Q: The target is a BrnT family toxin from Alphaproteobacteria, and the binder is a nanobody of 126 residues.

Target sequence: MTESLTHLFAGISEFGWNPPKRESNLIDHKIDFAHVRQIFDGYIFVRRSDRHGEIRYQIFGYLEGREVAVACTIRGTFCHIISARRARKDERRKYYDRL

Starting design: EVQLVESGGGLVQPGGSLRLSCAASGFTFSSTDAIHWVRRAPGKGEELVAFIILGDGITYYADSVKGRFTISADISKNTAYLQMNSLRVEDTAVYYCARSSYKRIGSDALFSRRHWGQGTLVTVSS

How does this design sit on the target?

A: Every structure here is a model, and every effect on binding is predicted from those modelled interfaces, not measured. Numbering runs sequentially along each chain, with no antibody scheme.

The binder's CDR3 lies along a target strand, where binder A109 and F111 make backbone hydrogen bonds with target V46 and I44, respectively. A helical stretch of the target, T6 to G11, meets H36 of CDR1, F51, I53 and I58 of CDR2, and Y102 and F111 of CDR3. Each mutant is built on and compared with the best design so far, called the template.

Q: What affinity change is expected for A to Y at position 109?

A: A large decrease. In the template, this CDR3 alanine pairs its backbone with target V46. With tyrosine the binder cannot be placed reliably, so there are no trustworthy new contacts to read. The ring may simply be too bulky beside the strand.

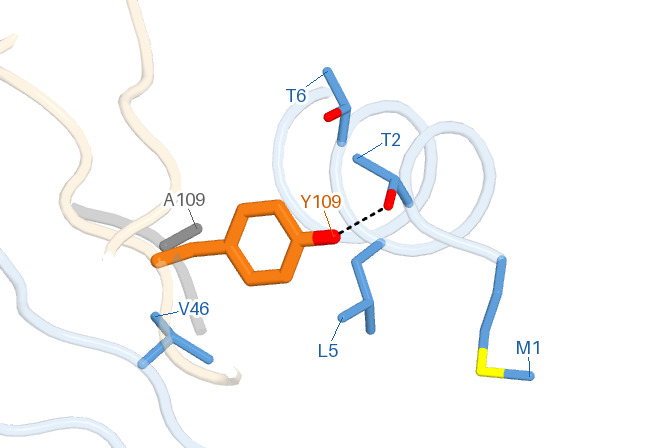
A to Y at binder position 109, with the old side chain gray, the new one orange, and target M1, T2, L5, T6 and V46 blue. Throughout, dashed lines are the polar contacts of just the one model drawn; the text counts only contacts that most of the models share.

Q: What's the verdict on Y to L at position 102?

A: Unfavourable, with weaker predicted binding. Both side chains rest against target T6, and binder A109 picks up a contact with T6 too, so no lost contact accounts for the drop. Possibly a broad aromatic ring covers this helical surface better than leucine does.

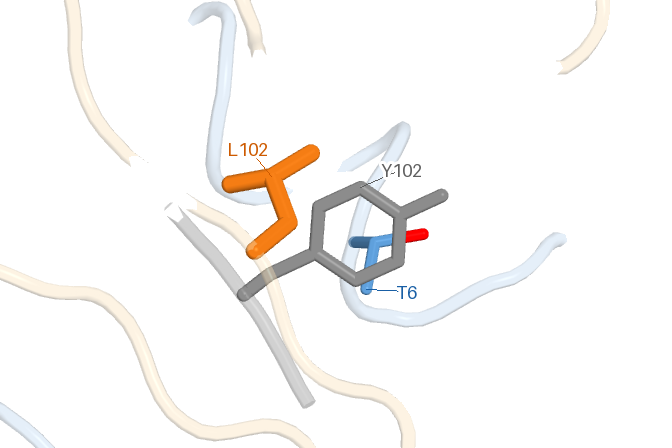
Y to L at binder position 102, beside target T6.

Q: Say what F to I at position 111 does to the interaction.

A: It is predicted to tighten it, and this mutant becomes the template. Phenylalanine touches target T6, F9 and I44. Isoleucine trades T6 for V46 and keeps the backbone bond to I44. Binder Y102 also reaches target A10, and binder L110 reaches target Y43. The smaller, branched side chain suits strand geometry and may let CDR3 settle between helix and strand.

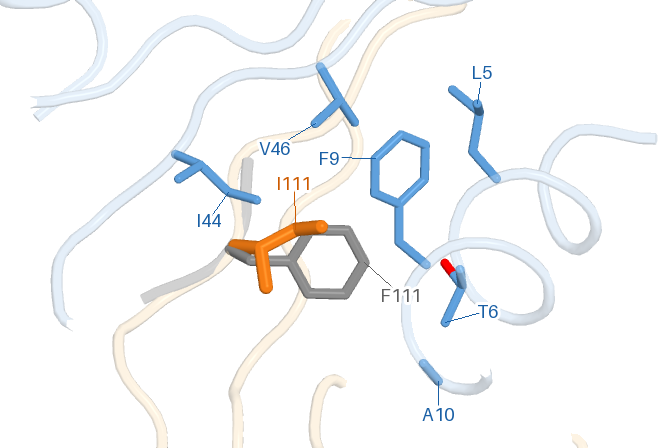
F to I at binder position 111, among target T6, F9, I44 and V46.

Q: Briefly: I to R at position 58, and binding?

A: It impairs predicted binding severely. This CDR2 isoleucine lies against target E3 and H7, whereas arginine keeps only H7 and forms no salt bridge with E3. A long, charged side chain without a partner probably fits poorly here.

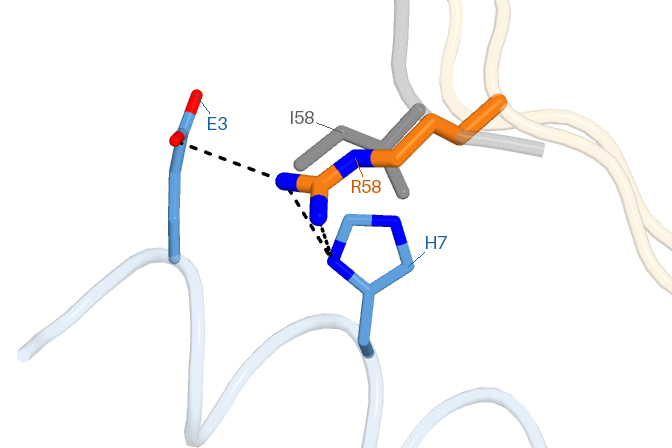
I to R at binder position 58, near target E3 and H7.

Q: Rank A to L at position 109 against the template: which binds more strongly?

A: The mutant is predicted to be far stronger, and it is the new template. Leucine keeps the backbone bond to target V46 and extends to L5 and F9 on the target helix, which alanine does not reach. Binder Y102 gains target F9 and binder R104 gains target L5, while binder L110 loses target Y43 and binder I111 loses target V46. Covering the hydrophobic patch with a side chain more adaptable than tyrosine likely outweighs those losses.

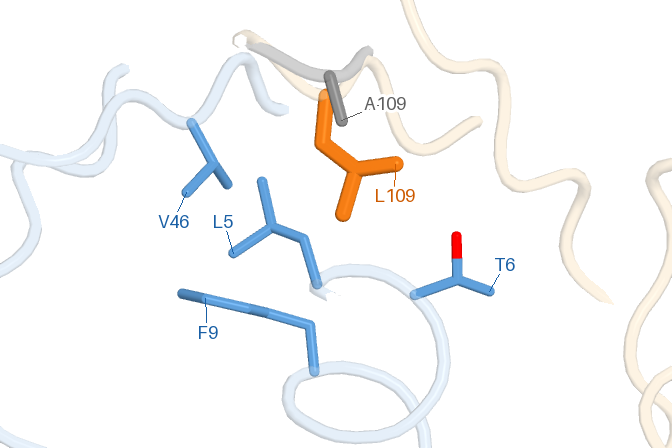
A to L at binder position 109, with target L5, T6, F9 and V46.

Q: What would you expect R to N at position 104 to do to binding strength, if anything?

A: Probably nothing, so the template stays. The CDR3 arginine leans on target L5, while asparagine only grazes T6. A backbone hydrogen bond appears between binder R114 and target D41, which may offset the lost packing.

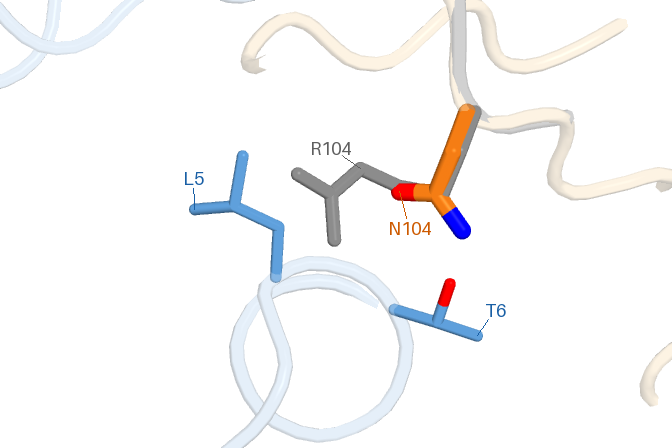
R to N at binder position 104, near target L5 and T6.

Q: What is the expected affinity change for F to L at position 51?

A: A decrease. The CDR2 phenylalanine spans target H7, A10 and G11, but leucine reaches only A10. Alanine and glycine leave a shallow surface on a helix, which a flat ring plausibly covers better. A new hydrogen bond from binder D56 to target H7 does not make up the difference.

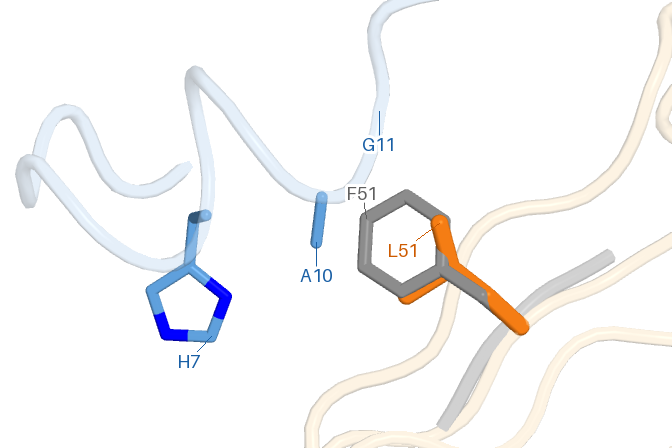
F to L at binder position 51, with target H7, A10 and G11.

Q: What's the verdict on I to P at position 58?

A: Neutral, with predicted binding about unchanged. Proline sits against target H7 just as isoleucine does, and binder D108 loses its packing against target R47 at no evident cost. Set beside the arginine result, this suggests that a compact nonpolar side chain is enough here. The template keeps isoleucine.

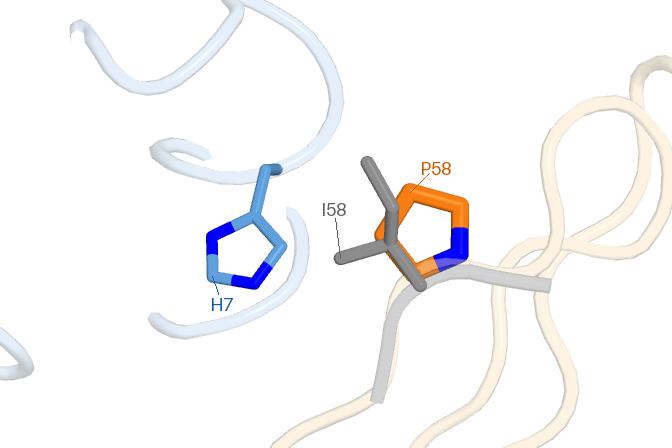
I to P at binder position 58, beside target H7.

Q: What does D to W at position 108 do to the interaction?

A: Nothing notable; the modelled interaction holds. The CDR3 aspartate contacts target F45 and R47 and forms a salt bridge with R47. Tryptophan gives up that bridge and spreads over target F45, V46, R47 and F60.

Its neighbours shift as well. Binder L109 exchanges target F9 for T6 and V46, and binder L110 gains target Y43, while binder Y102 and R104 lose target F9 and L5, respectively. The gains and losses seem to cancel, and aspartate stays.

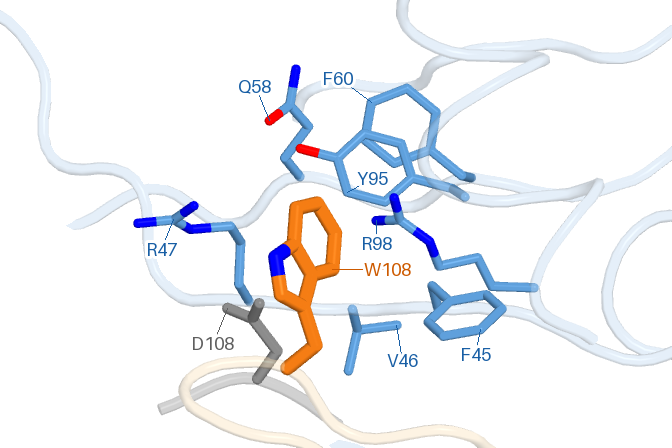
D to W at binder position 108, with target residues including F45, V46, R47 and F60.

Q: Briefly: D to F at position 108?

A: No real effect on predicted binding. Phenylalanine loses the salt bridge and target F45, lying against R47, K94 and Y95 instead. Binder L109 and L110 shift as they do with tryptophan, and binder R104 again leaves target L5. Aromatic packing here appears to be worth about as much as the charge pair it replaces.

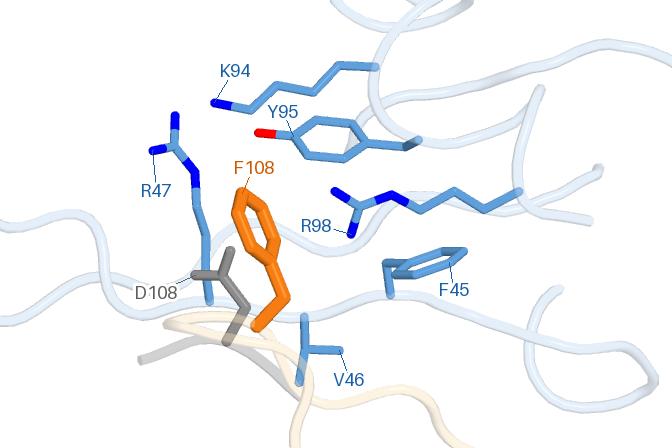
D to F at binder position 108, with target residues including F45, R47, K94 and Y95.

Q: Which binds more strongly, the template or the mutant with S to Y at position 112?

A: The template, by a wide predicted margin. This CDR3 serine touches Y43 in a target loop, and tyrosine adds G42. Elsewhere, binder Y102 loses target F9 and binder R104 loses target L5. Bulk at this end of CDR3 may disturb how the rest of it sits.

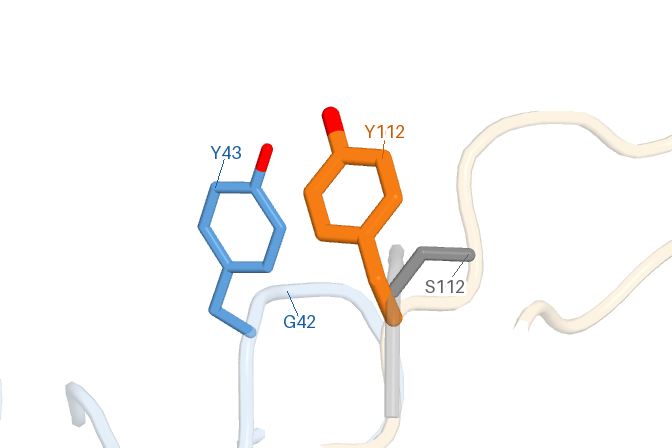
S to Y at binder position 112, next to target G42 and Y43.

Q: What would you expect from I to F at position 53?

A: Probably weaker binding. Either side chain at this CDR2 position contacts target T6 and H7, but with phenylalanine the nearby binder F51 loses H7. Hydrogen bonds appear from binder D56 to target H7 and between the backbones of binder R114 and target D41. Crowding around the histidine is a possible cause, though these mixed changes do not settle it.

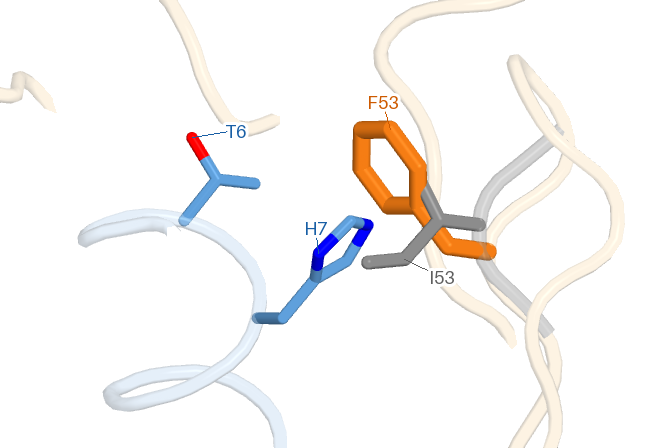
I to F at binder position 53, with target T6 and H7.

Q: What affinity change is expected for S to L at position 112?

A: A large decrease. Leucine keeps serine's contact with target Y43, yet binder Y102 and R104 again come away from target F9 and L5. Those losses cannot be the whole explanation, since the neutral tryptophan mutant at position 108 shares them. Still, an aromatic and an aliphatic substitution both fare badly, which points to size as the problem.

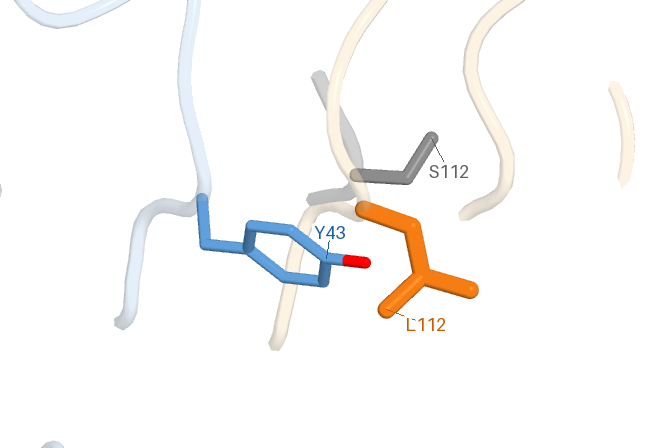
S to L at binder position 112, next to target Y43.

Q: And the verdict on F to Y at position 51?

A: Neutral; computed binding is about the same. Tyrosine preserves the ring's coverage of target H7, A10 and G11, and adds hydrogen bonds to the backbone and side chain of H7. Binder R114 also bonds to the backbone of target D41. New hydrogen bonds often only repay the cost of taking polar groups out of water, which may be the case here. Phenylalanine stays.

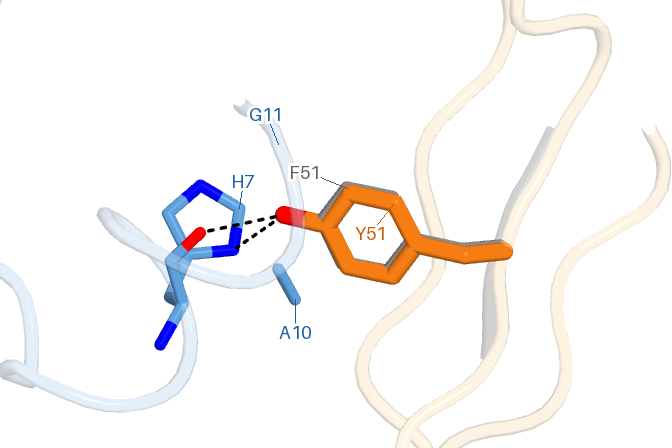
F to Y at binder position 51, with target H7, A10 and G11.

Q: Say what T to S at position 59 does to the interaction.

A: It is predicted to hold as it is. Both residues at this CDR2 position merely brush target H7, so the methyl group that serine lacks probably contributes little.

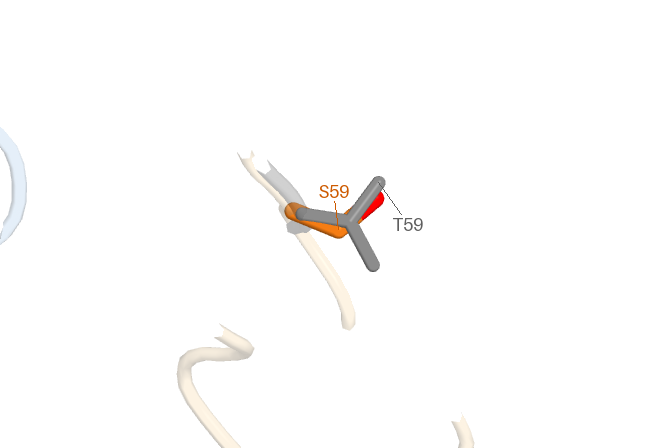
T to S at binder position 59, with no target residue close enough to be drawn.

Q: In brief: R to I at position 104, and binding?

A: It improves predicted binding, and the substitution joins the template. Isoleucine meets target L5 as arginine does, but offers that leucine a wholly nonpolar partner, which asparagine could not. Binder L110 also gains target R98, and binder R114 both rests against target D41 and bonds to its backbone. That bond turns up in neutral and weaker mutants too, so the hydrophobic match is the likelier reason.

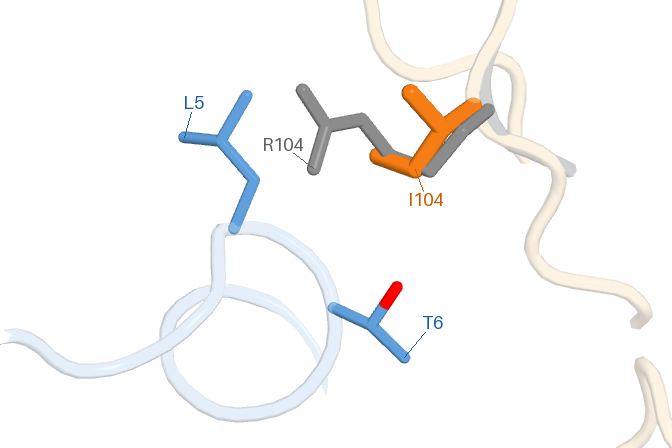
R to I at binder position 104, near target L5 and T6.

Q: Rank L to D at position 110 against the template: which is stronger?

A: Neither; they are predicted to be equivalent, and leucine stays. This CDR3 leucine lies against target F45 and R98. Aspartate instead contacts target Y43, hydrogen bonds to it and forms a salt bridge with R98, while binder I104 loses target L5. With aromatic and charged target groups both nearby, the position seems to accept either chemistry.

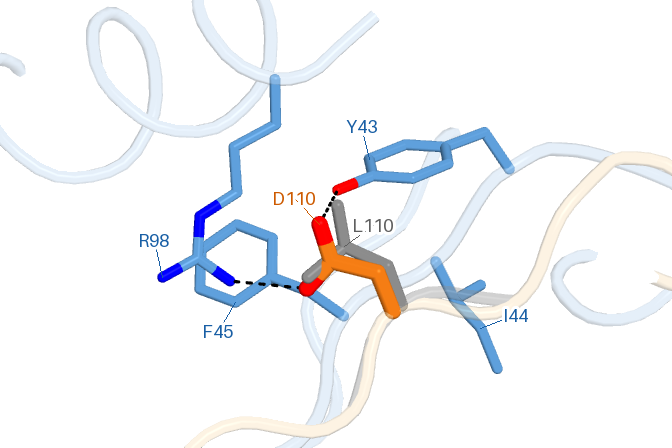
L to D at binder position 110, with target Y43, I44, F45 and R98.

Q: What would you expect L to I at position 109 to do to binding strength?

A: Probably weaken it. Both residues keep the backbone bond to target V46 and the contact with F9, but isoleucine's side chain meets V46 in place of L5. Leucine branches farther from the backbone, which may be what lets it reach across to L5 on the helix.

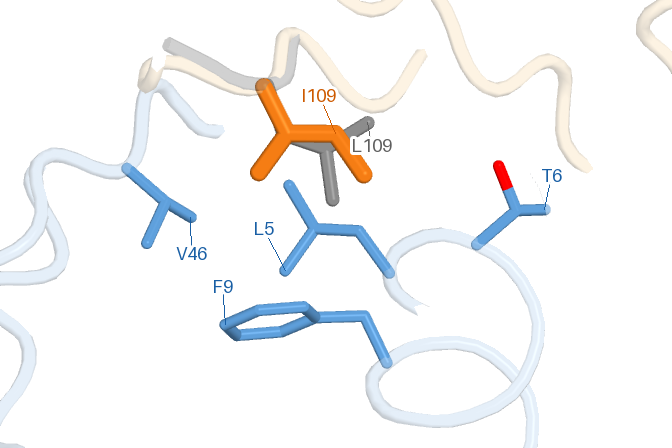
L to I at binder position 109, with target L5, T6, F9 and V46.

Q: What is the expected affinity change for Y to E at position 102?

A: A large decrease. In this template the tyrosine covers target T6, F9 and A10. The glutamate mutant yields no dependable bound arrangement, so its contacts are unknown. A charge would plausibly be unwelcome on this mostly nonpolar surface, and the leucine result suggests that the ring matters too.

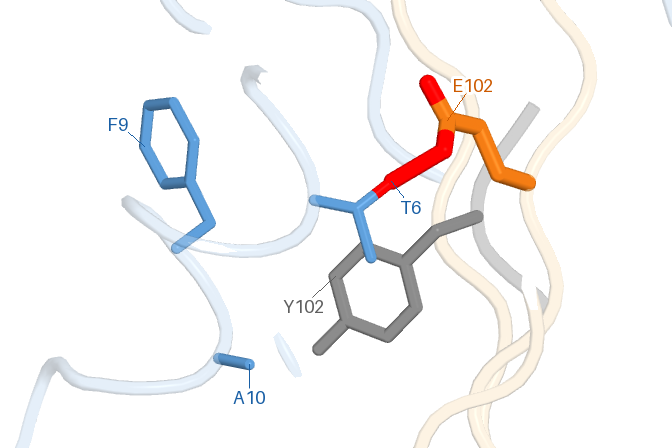
Y to E at binder position 102, with target T6, F9 and A10.

Q: Which design ranks best overall?

A: The one carrying F to I at position 111, A to L at position 109 and R to I at position 104, all in CDR3. It is predicted to bind far better than the starting design, and its interface is modelled with confidence.

Final design: EVQLVESGGGLVQPGGSLRLSCAASGFTFSSTDAIHWVRRAPGKGEELVAFIILGDGITYYADSVKGRFTISADISKNTAYLQMNSLRVEDTAVYYCARSSYKIIGSDLLISRRHWGQGTLVTVSS

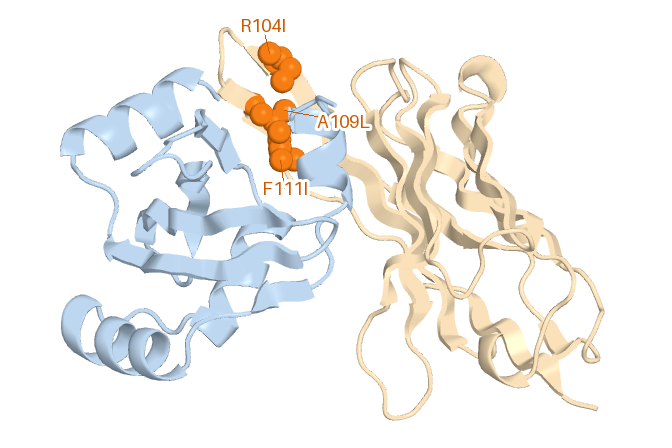
The whole final complex, with the target pale blue, the binder pale orange and the side chains that differ from the start as orange spheres.

Q: What does this target want from a binder?

A: The predictions favour a CDR3 that pairs its backbone with target I44 and V46 while presenting aliphatic side chains to target L5 and F9. Shape matters: leucine does best at binder position 109, ahead of alanine and isoleucine, and isoleucine does best of those tried at 104 and 111.

Along the target helix, they favour tyrosine at binder position 102, phenylalanine or tyrosine at 51, isoleucine over phenylalanine at 53, and a compact nonpolar residue at 58. Binder positions 108 and 110, near target R47 and R98, are more forgiving and take either aspartate or the hydrophobic residues tried, while 112 does best as a small serine. The substitutions to avoid most, by these predictions, are bulky ones at 112, tyrosine at 109, arginine at 58 and glutamate at 102.